# Substitutions in a helical minibinder against a Dabb family protein

The binder covered a surface of the target, a Dabb family protein from Undibacterium, where short helices met the strands of a sheet. Nonpolar side chains lay there among polar and charged ones.

Target sequence: MLGHIAAFSHHVLFCLKRPDSSEDRAQLLAALHALAQIEVVRGMHISLPAAPGHDPVVDRNYDLSLLLFFDSIEDEKTYQSHALHQKFIQENAALLGSVRVFDSFSQNSN

Starting binder, 76 residues: MEEIVEARLNQLARKIEEYPGDASKDANYILFQLYIRYHRAKDDGDEEELRELEEELEEVLRELDEEIEEERRRSQ

Predicted structure:
């Protein structure tokens, strides 16, 4: 059971500008892993769309997913302004066609 | 227009790094979206979007400056 992981989650779905470029995908993937160095990040899950099955309710319209967990929304804001996050934006934004962001408060009971 | 928009994006990024309080954290979320829009507009030659970006960046920079000053007053 993962019901008590963290108070706040930040979930980003990345669409590459060039989704057929394995080089761009590899660059973005490596850059996402580097964000783990930011101290306020309590948990990190980096993933690709799941391949098996076809279910119309499953949204596969993205190239990479970053799911981050924080102790508070204030910690997520600290992450956003961190120098490593600024570096990520400056070096990798040119690879991206779009992003979708889902920020959420945990509703899990303790 | 590309040069103007890029310069303002860099200005916003520098200001966020120099003033890493609560005011600048909100602005950084917008900065990421603006970089993505900028690179898309540049690649597409979308001059109208570049003008919209420049105007939006001026407003974000102004709002950030006001929020930073407001935070300083509350901390005194």
């Amino acid at each position: 059971m993962l019901g008590h992981i963290a108070a706040f989650s930040h979930h980003v779905l990345f669409c590459l500008k060039r989704p057929d470029s394995s080089e761009d995908r590899a660059q973005l993937l490596a850059a996402l892993h580097a964000l783990a160095q930011i101290e306020v990040v309590r948990g990190m899950h980096i993933s690709l769309p799941a391949a098996p099955g076809h279910d119309p309710v499953v949204d596969r319209n993205y190239d990479l997913s970053l799911l981050l967990f924080f102790d508070s929304i204030e910690d997520e804001k600290t992450y956003q302004s961190h120098a490593l996050h600024q570096k990520f934006i400056q070096e990798n934004a040119a690879l991206l066609g779009s992003v979708r962001v889902f920020d959420s408060f945990s509703q899990n009971s303790n | 227009m590309e040069e103007i928009v890029e310069a303002r994006l860099n200005q916003l990024a520098r200001k966020i790094e120099e003033y890493p309080g609560d005011a600048s954290k909100d602005a950084n979320y917008i900065l990421f979206q603006l970089y993505i829009r900028y690179h898309r507009a540049k690649d597409d030659g979308d001059e109208e979007e570049l003008r919209e970006l420049e105007e939006e960046l001026e407003e974000v920079l102004r709002e950030l400056d006001e929020e930073i000053e407001e935070e300083r007053r509350r901390s005194q």

The binder faced this surface with its first and second helices. Each mutant was made from the best design so far, called the baseline, and compared with it. All structures and binding outcomes here came from prediction, and none was measured.

## 1. Glu17Met, Asn28Ser and Tyr29Lys

Binder Glu17, in the first helix, grazed target Gln86 and Gln90. In the second helix, Asn28 hydrogen-bonded to target Gln80, His85 and Gln86, and Tyr29 rested against Gln80. The mutant ranked higher and became the baseline.

Met17 settled against target Ala83 and Gln86, while Ser28 kept the bonds to Gln80 and Gln86. Lys29 still lay along Gln80 and added a salt bridge to target Asp103. Better packing and the new charge pair were plausible contributors, although their effects could not be separated.

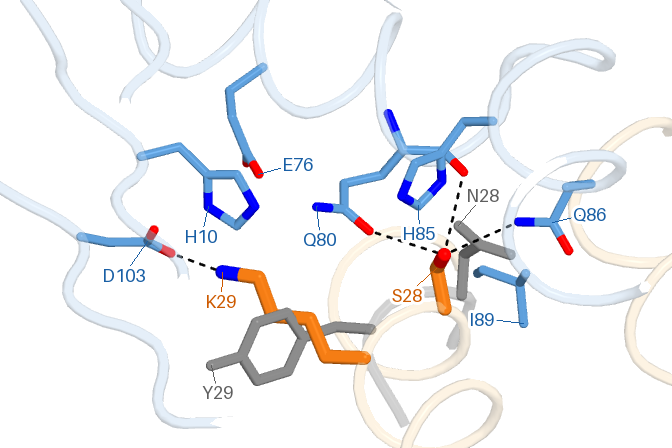
Asn28Ser and Tyr29Lys near target Gln80, His85, Gln86 and Asp103, with old side chains in gray, new ones in orange and target residues in blue. Here and below, any dashes link polar atoms that lie close in one sampled model; a bond that most other predictions lack is treated as absent in the text.

## 2. Met17Asn, Tyr35Ile and Ile36Trp

Binder Met17 contacted target Ala83 and Gln86. In the second helix, Tyr35 lay across target Ile89, Gln90 and Ala93, hydrogen-bonding to Gln90, and Ile36 met Leu96 and Val99. Together the substitutions were predicted to be very harmful. No reliable binding arrangement emerged, so crowding by the large tryptophan was only one possible cause.

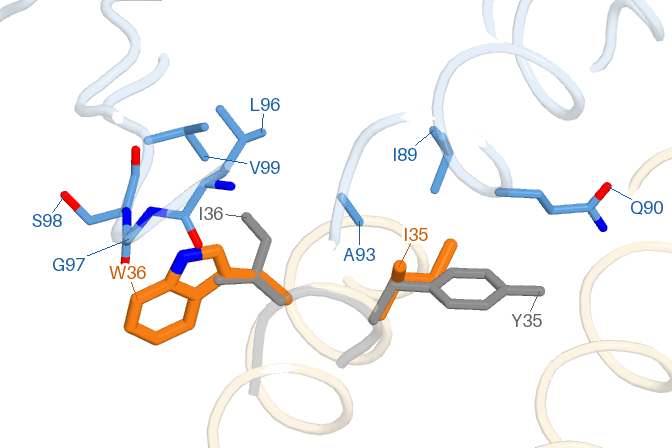
Ile36Trp and Tyr35Ile, overlaid on the earlier design's pose, near target Ile89, Ala93, Leu96 and Val99.

## 3. Ile16Leu

Ile16, in the binder's first helix, sat against target Ser81. Replacing it with its isomer lowered the ranking. Leu16 only brushed Ser81 and target Gln86, and binder Ser28 lost a hydrogen bond to target Gln80. Leucine branches farther from the backbone than isoleucine, so shape probably mattered here as well as hydrophobicity.

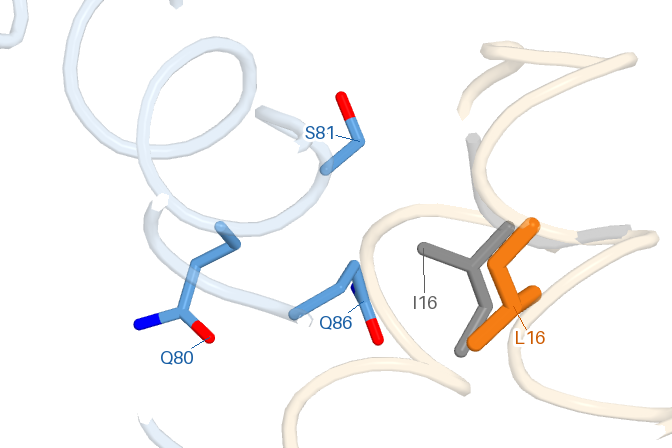
Ile16Leu beside target Gln80, Ser81 and Gln86.

## 4. Leu31Phe, Phe32Trp and Arg40Met

In the binder's second helix, Leu31 skimmed target Gln86, and Phe32 sat among target Phe14, Phe88, Ile89, Leu96 and Val99. Arg40 hydrogen-bonded to the backbone of target Gly97. This mutant ranked far lower and could not be placed on the target with confidence. Enlarging adjacent side chains may have overfilled the interface, but no single substitution could be blamed.

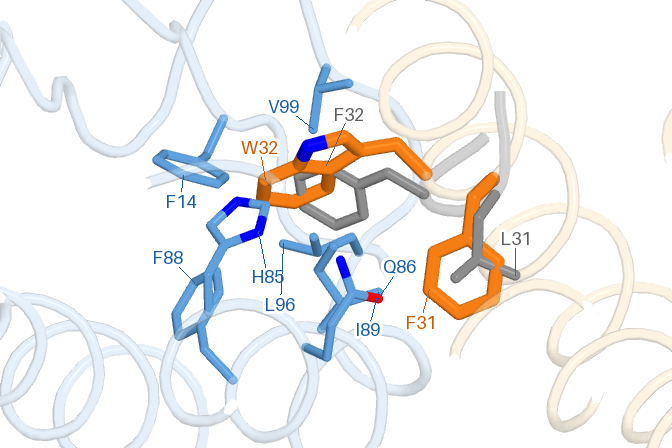
Phe32Trp and Leu31Phe near target Phe14, Gln86, Phe88, Ile89, Leu96 and Val99.

## 5. Ala13Leu, Gly21Asp and Gln33Leu

Binder Ala13, in the first helix, made slight contact with target Gln86 and Gln90. Gly21, in the loop, had no stable partner, and Gln33 just reached target Val99. The combination was predicted to be harmful.

Leu13 pressed against both glutamines, while binder Tyr35 lost its packing with Gln90. Asp21 and Leu33 gained no contacts. The leucine at position 13 may have suited its polar neighbours poorly, although replacing a flexible loop glycine could also have been costly.

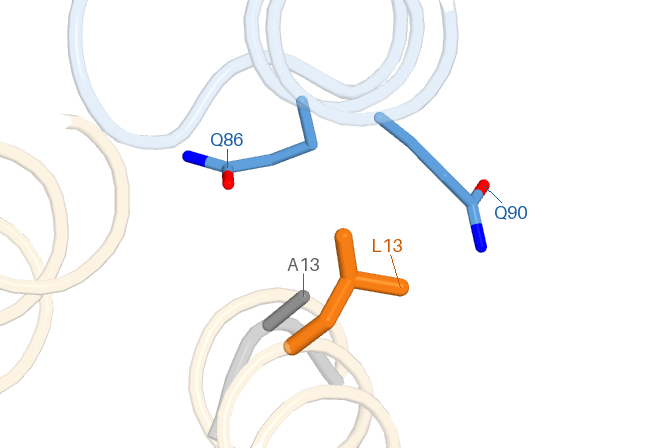
Ala13Leu beside target Gln86 and Gln90.

## 6. Ser28Pro and Leu31Phe

Binder Ser28 hydrogen-bonded to target Gln86 and to both the side chain and backbone of Gln80, while Leu31 lay at the edge of Gln86. The mutant fell far below the baseline, and its docking was uncertain. Proline has no hydroxyl for those bonds and tends to distort helices, which offered a likely explanation. Phe31, also present in mutant 4, remained a suspect too.

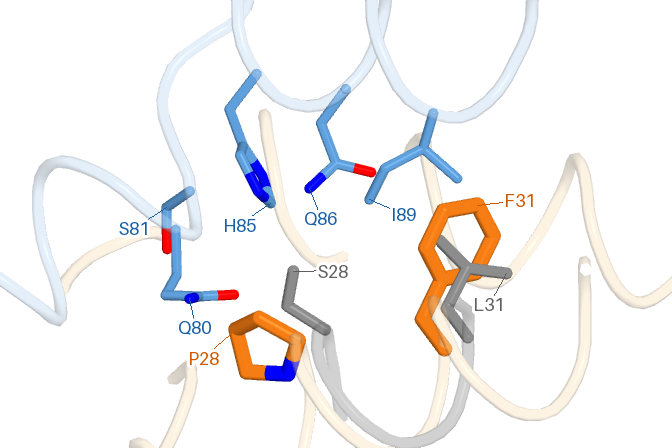
Ser28Pro and Leu31Phe near target Gln80, His85, Gln86 and Ile89.

## 7. Arg40His

Binder Arg40 reached from the second helix to the backbone of target Gly97. Histidine there was predicted to be harmless but no better, and the baseline was kept. His40 leaned on target Lys17 and Gly97 and hydrogen-bonded to the backbone of Leu96, apparently trading one backbone bond for another of similar value.

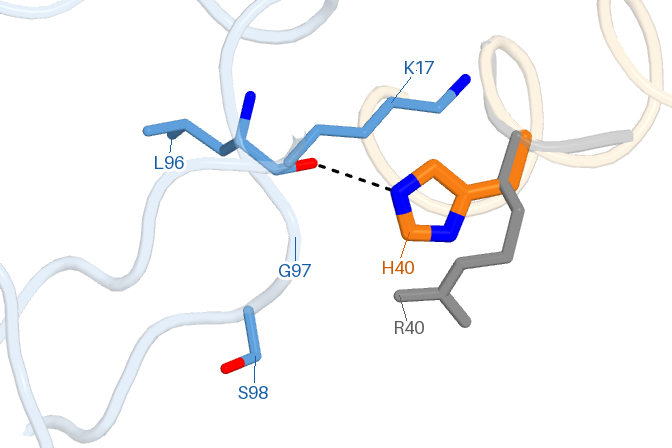
Arg40His near target Lys17, Leu96 and Gly97.

## 8. Lys25Val, Lys29His and Ile36Asn

Binder Lys25 formed a salt bridge with target Glu76 and lay against Lys77. Lys29 paired with target Asp103 and contacted Gln80, and Ile36 covered Leu96 and Val99. A much lower ranking followed, with no dependable model of the complex. The mutant had given up positive charges facing acidic residues and put a polar amide against a nonpolar patch, either of which could have explained the result.

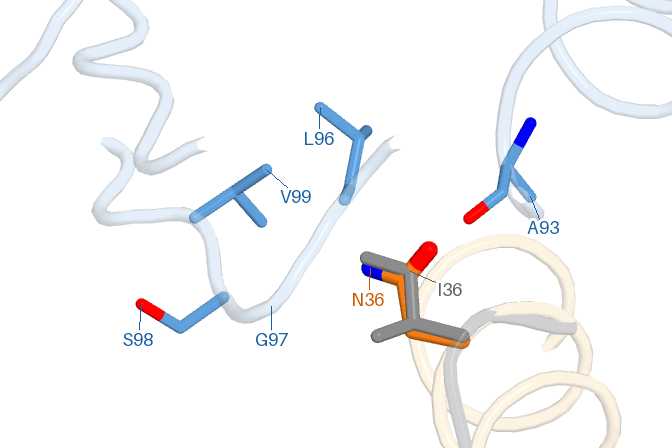
Ile36Asn, overlaid on the earlier design's pose, near target Ala93, Leu96 and Val99.

## 9. Ala13Ser and Arg40Asp

Binder Ala13 lightly touched target Gln86 and Gln90, and Arg40 bonded to the backbone of target Gly97. The pair of substitutions was predicted to be very helpful and was carried into a new baseline.

Ser13 hydrogen-bonded to both glutamines, adding polar contacts with little extra bulk. Asp40 formed a salt bridge with target Lys17, placing an opposite charge where there had been a like one. Both changes appeared to suit their surroundings, but neither was tested alone.

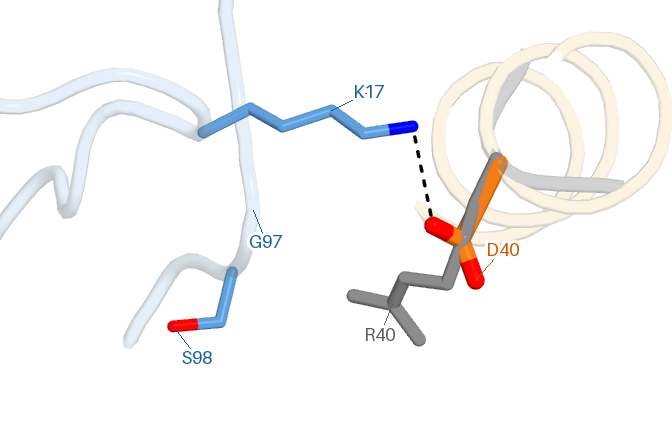
Arg40Asp near target Lys17, Gly97 and Ser98.

## 10. Gln33Ser, Asp40Glu and Asp43His

Binder Gln33 grazed target Val99, while Asp40 and Asp43, a helical turn apart, each formed a salt bridge with target Lys17. The mutant ranked far lower. Ser33 had no lasting contact, and Glu40 and His43 hardly reached the lysine. Loss of the salt bridges was the likeliest cause. Glutamate retained the charge, so side-chain length seemed to matter as well.

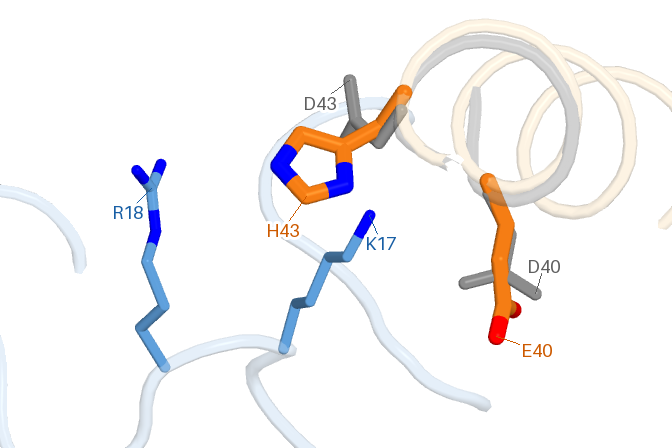
Asp40Glu and Asp43His near target Lys17 and Arg18.

## 11. Phe32Trp and Asp40Pro

Binder Phe32 occupied the hydrophobic patch spanning target Phe14, Phe88, Ile89, Leu96 and Val99, and Asp40 paired with target Lys17. These substitutions were predicted to be strongly harmful.

Trp32 stayed in the patch but lost Val99, and binder Ile36 lost target Ala93. Pro40 made no salt bridge and may have strained the helix. A new backbone hydrogen bond between binder Ile16 and target Ser81 evidently did not compensate.

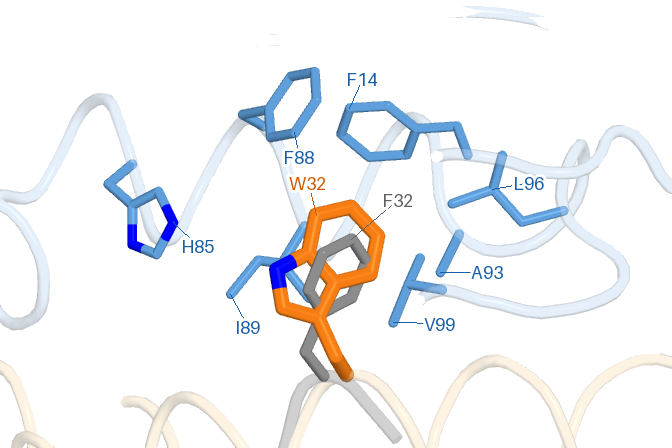
Phe32Trp among target Phe14, Phe88, Ile89, Leu96 and Val99.

## 12. Ser13Tyr

The hydroxyl of binder Ser13 bonded to target Gln86 and Gln90. With tyrosine in its place, the design dropped far in the ranking. Tyr13 lay against both glutamines without hydrogen-bonding to them, probably because its ring held the hydroxyl too far out. As with leucine in mutant 5, added bulk at this position brought packing but no benefit.

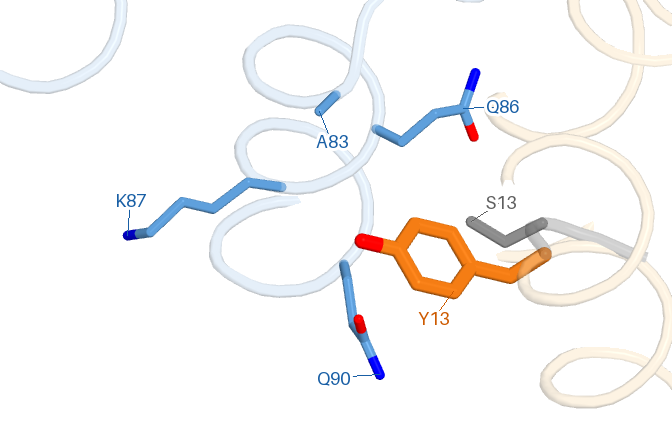
Ser13Tyr near target Ala83, Gln86, Lys87 and Gln90.

## 13. Ile16His

Binder Ile16 rested on target Ser81. Histidine at this position was predicted to be very harmful. His16 nevertheless contacted target Gln80 and Ser81 and hydrogen-bonded to their backbones, so the contacts did not explain the outcome. The cost of partly burying a polar ring was one possibility.

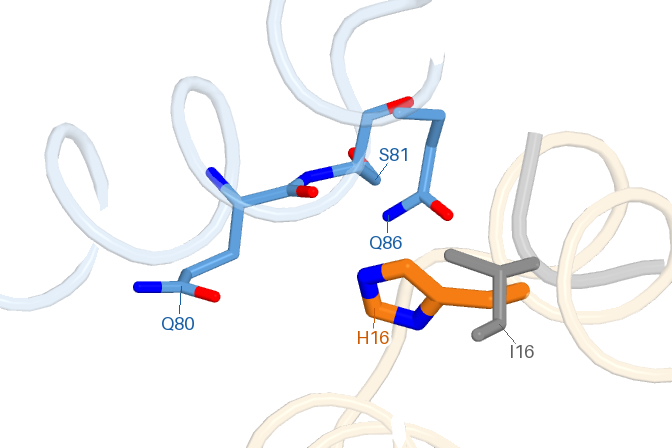
Ile16His beside target Gln80, Ser81 and Gln86.

## 14. Ile16Thr

This substitution also replaced the binder isoleucine that lay against target Ser81. It ranked far below the baseline. Thr16 made only glancing contact with Ser81 and target Gln86. Threonine branches like isoleucine but is smaller and polar, and the results at this position together suggested a need for isoleucine's size, shape and nonpolar character.

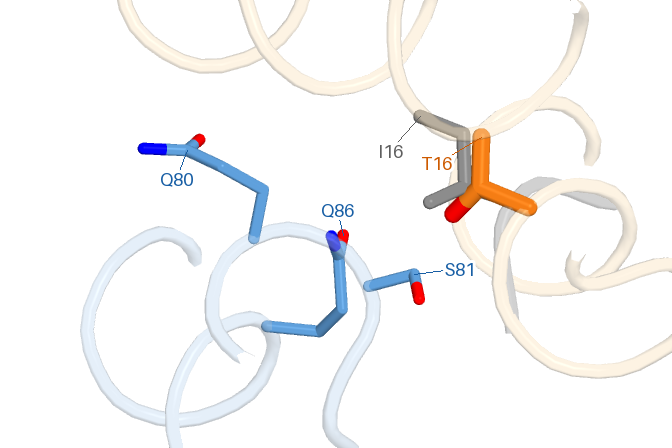
Ile16Thr beside target Gln80, Ser81 and Gln86.

## 15. Met17Trp and Asp40Glu

Binder Met17 lay against target Ala83 and Gln86, and Asp40 was paired with target Lys17. The prediction for this mutant was one of substantial harm. Trp17 kept Ala83 but lost Gln86, perhaps because a rigid ring followed the surface less well than flexible methionine. Glu40 again failed to form the salt bridge, and either loss could have contributed.

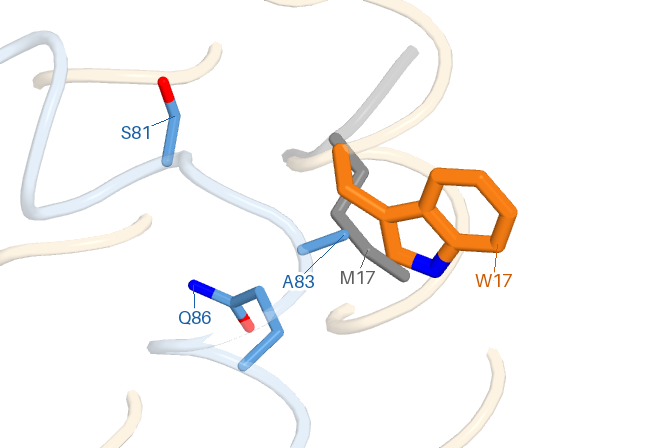
Met17Trp near target Ser81, Ala83 and Gln86.

## 16. Lys25Arg

Near the start of the binder's second helix, Lys25 paired with target Glu76 and lay along Lys77 and Gln80. Arginine ranked far higher, and this mutant became the baseline.

Arg25 kept those contacts, reached target Ile73 and added a salt bridge to Asp103. Its broad guanidinium group probably allowed it to engage both acidic residues at once. Nearby, binder Pro20 settled against target Ser81, which also gained a hydrogen bond with the backbone of binder Ile16.

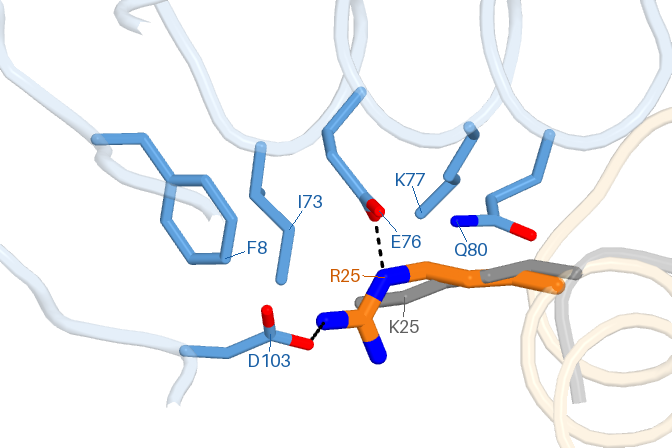
Lys25Arg among target Ile73, Glu76, Lys77, Gln80 and Asp103.

## 17. Asn10Lys and Tyr35Ala

Binder Asn10, in the first helix, just touched target Gln90, while Tyr35 covered target Ile89, Gln90 and Ala93. The substitutions were predicted to be harmless, with about the same ranking, and were not retained.

Lys10 remained peripheral, Ala35 only skimmed Ile89 and Ala93, and binder Ser13 lost its bond to Gln90. The contacts did not explain this tolerance, which suggested that the tyrosine contributed less than its size implied.

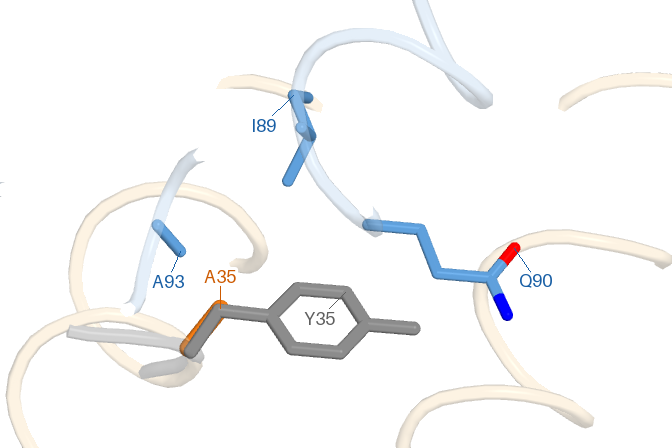
Tyr35Ala near target Ile89, Gln90 and Ala93.

## Final design

Mutant 16 was the best overall and ranked far higher than the starting binder, with a confidently predicted interface. It carried Ala13Ser, Glu17Met, Lys25Arg, Asn28Ser, Tyr29Lys and Arg40Asp.

Final sequence: MEEIVEARLNQLSRKIMEYPGDASRDASKILFQLYIRYHDAKDDGDEEELRELEEELEEVLRELDEEIEEERRRSQ

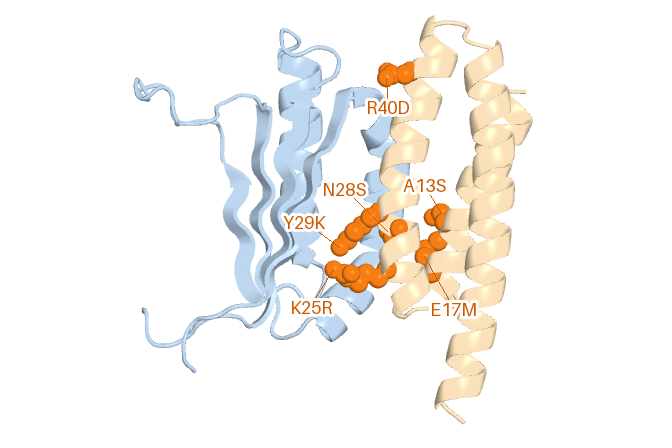
The final complex, with the target in pale blue, the binder in pale orange and side chains that differ from the start as orange spheres.

## What the predictions favored

The predictions favored a hydrophobic centre flanked by matched charges. Binder Phe32 and Ile36 covered the target patch around Phe14, Phe88, Ile89, Leu96 and Val99, although both were altered only alongside other residues. On one flank, Arg25 and Lys29 paired with target Glu76 and Asp103, with arginine clearly preferred at position 25, and binder Asp22 met target Lys77. On the other, the short acidic side chains of binder Asp40 and Asp43 engaged target Lys17.

Along the target's helices, the favored design placed small hydroxyl side chains against glutamines: binder Ser13 against Gln86 and Gln90, and Ser28 against Gln80 and Gln86. It kept isoleucine at position 16 against target Ser81 and used a flexible methionine at 17 against Ala83 and Gln86. Binder Tyr35 appeared more dispensable.

Single substitutions argued against tyrosine at binder position 13 and against leucine, histidine or threonine at 16. Combined substitutions argued, less decisively, against larger rings at 17, 31, 32 or 36, a polar residue at 36, glutamate at 40, loss of the flanking charges and proline in the second helix.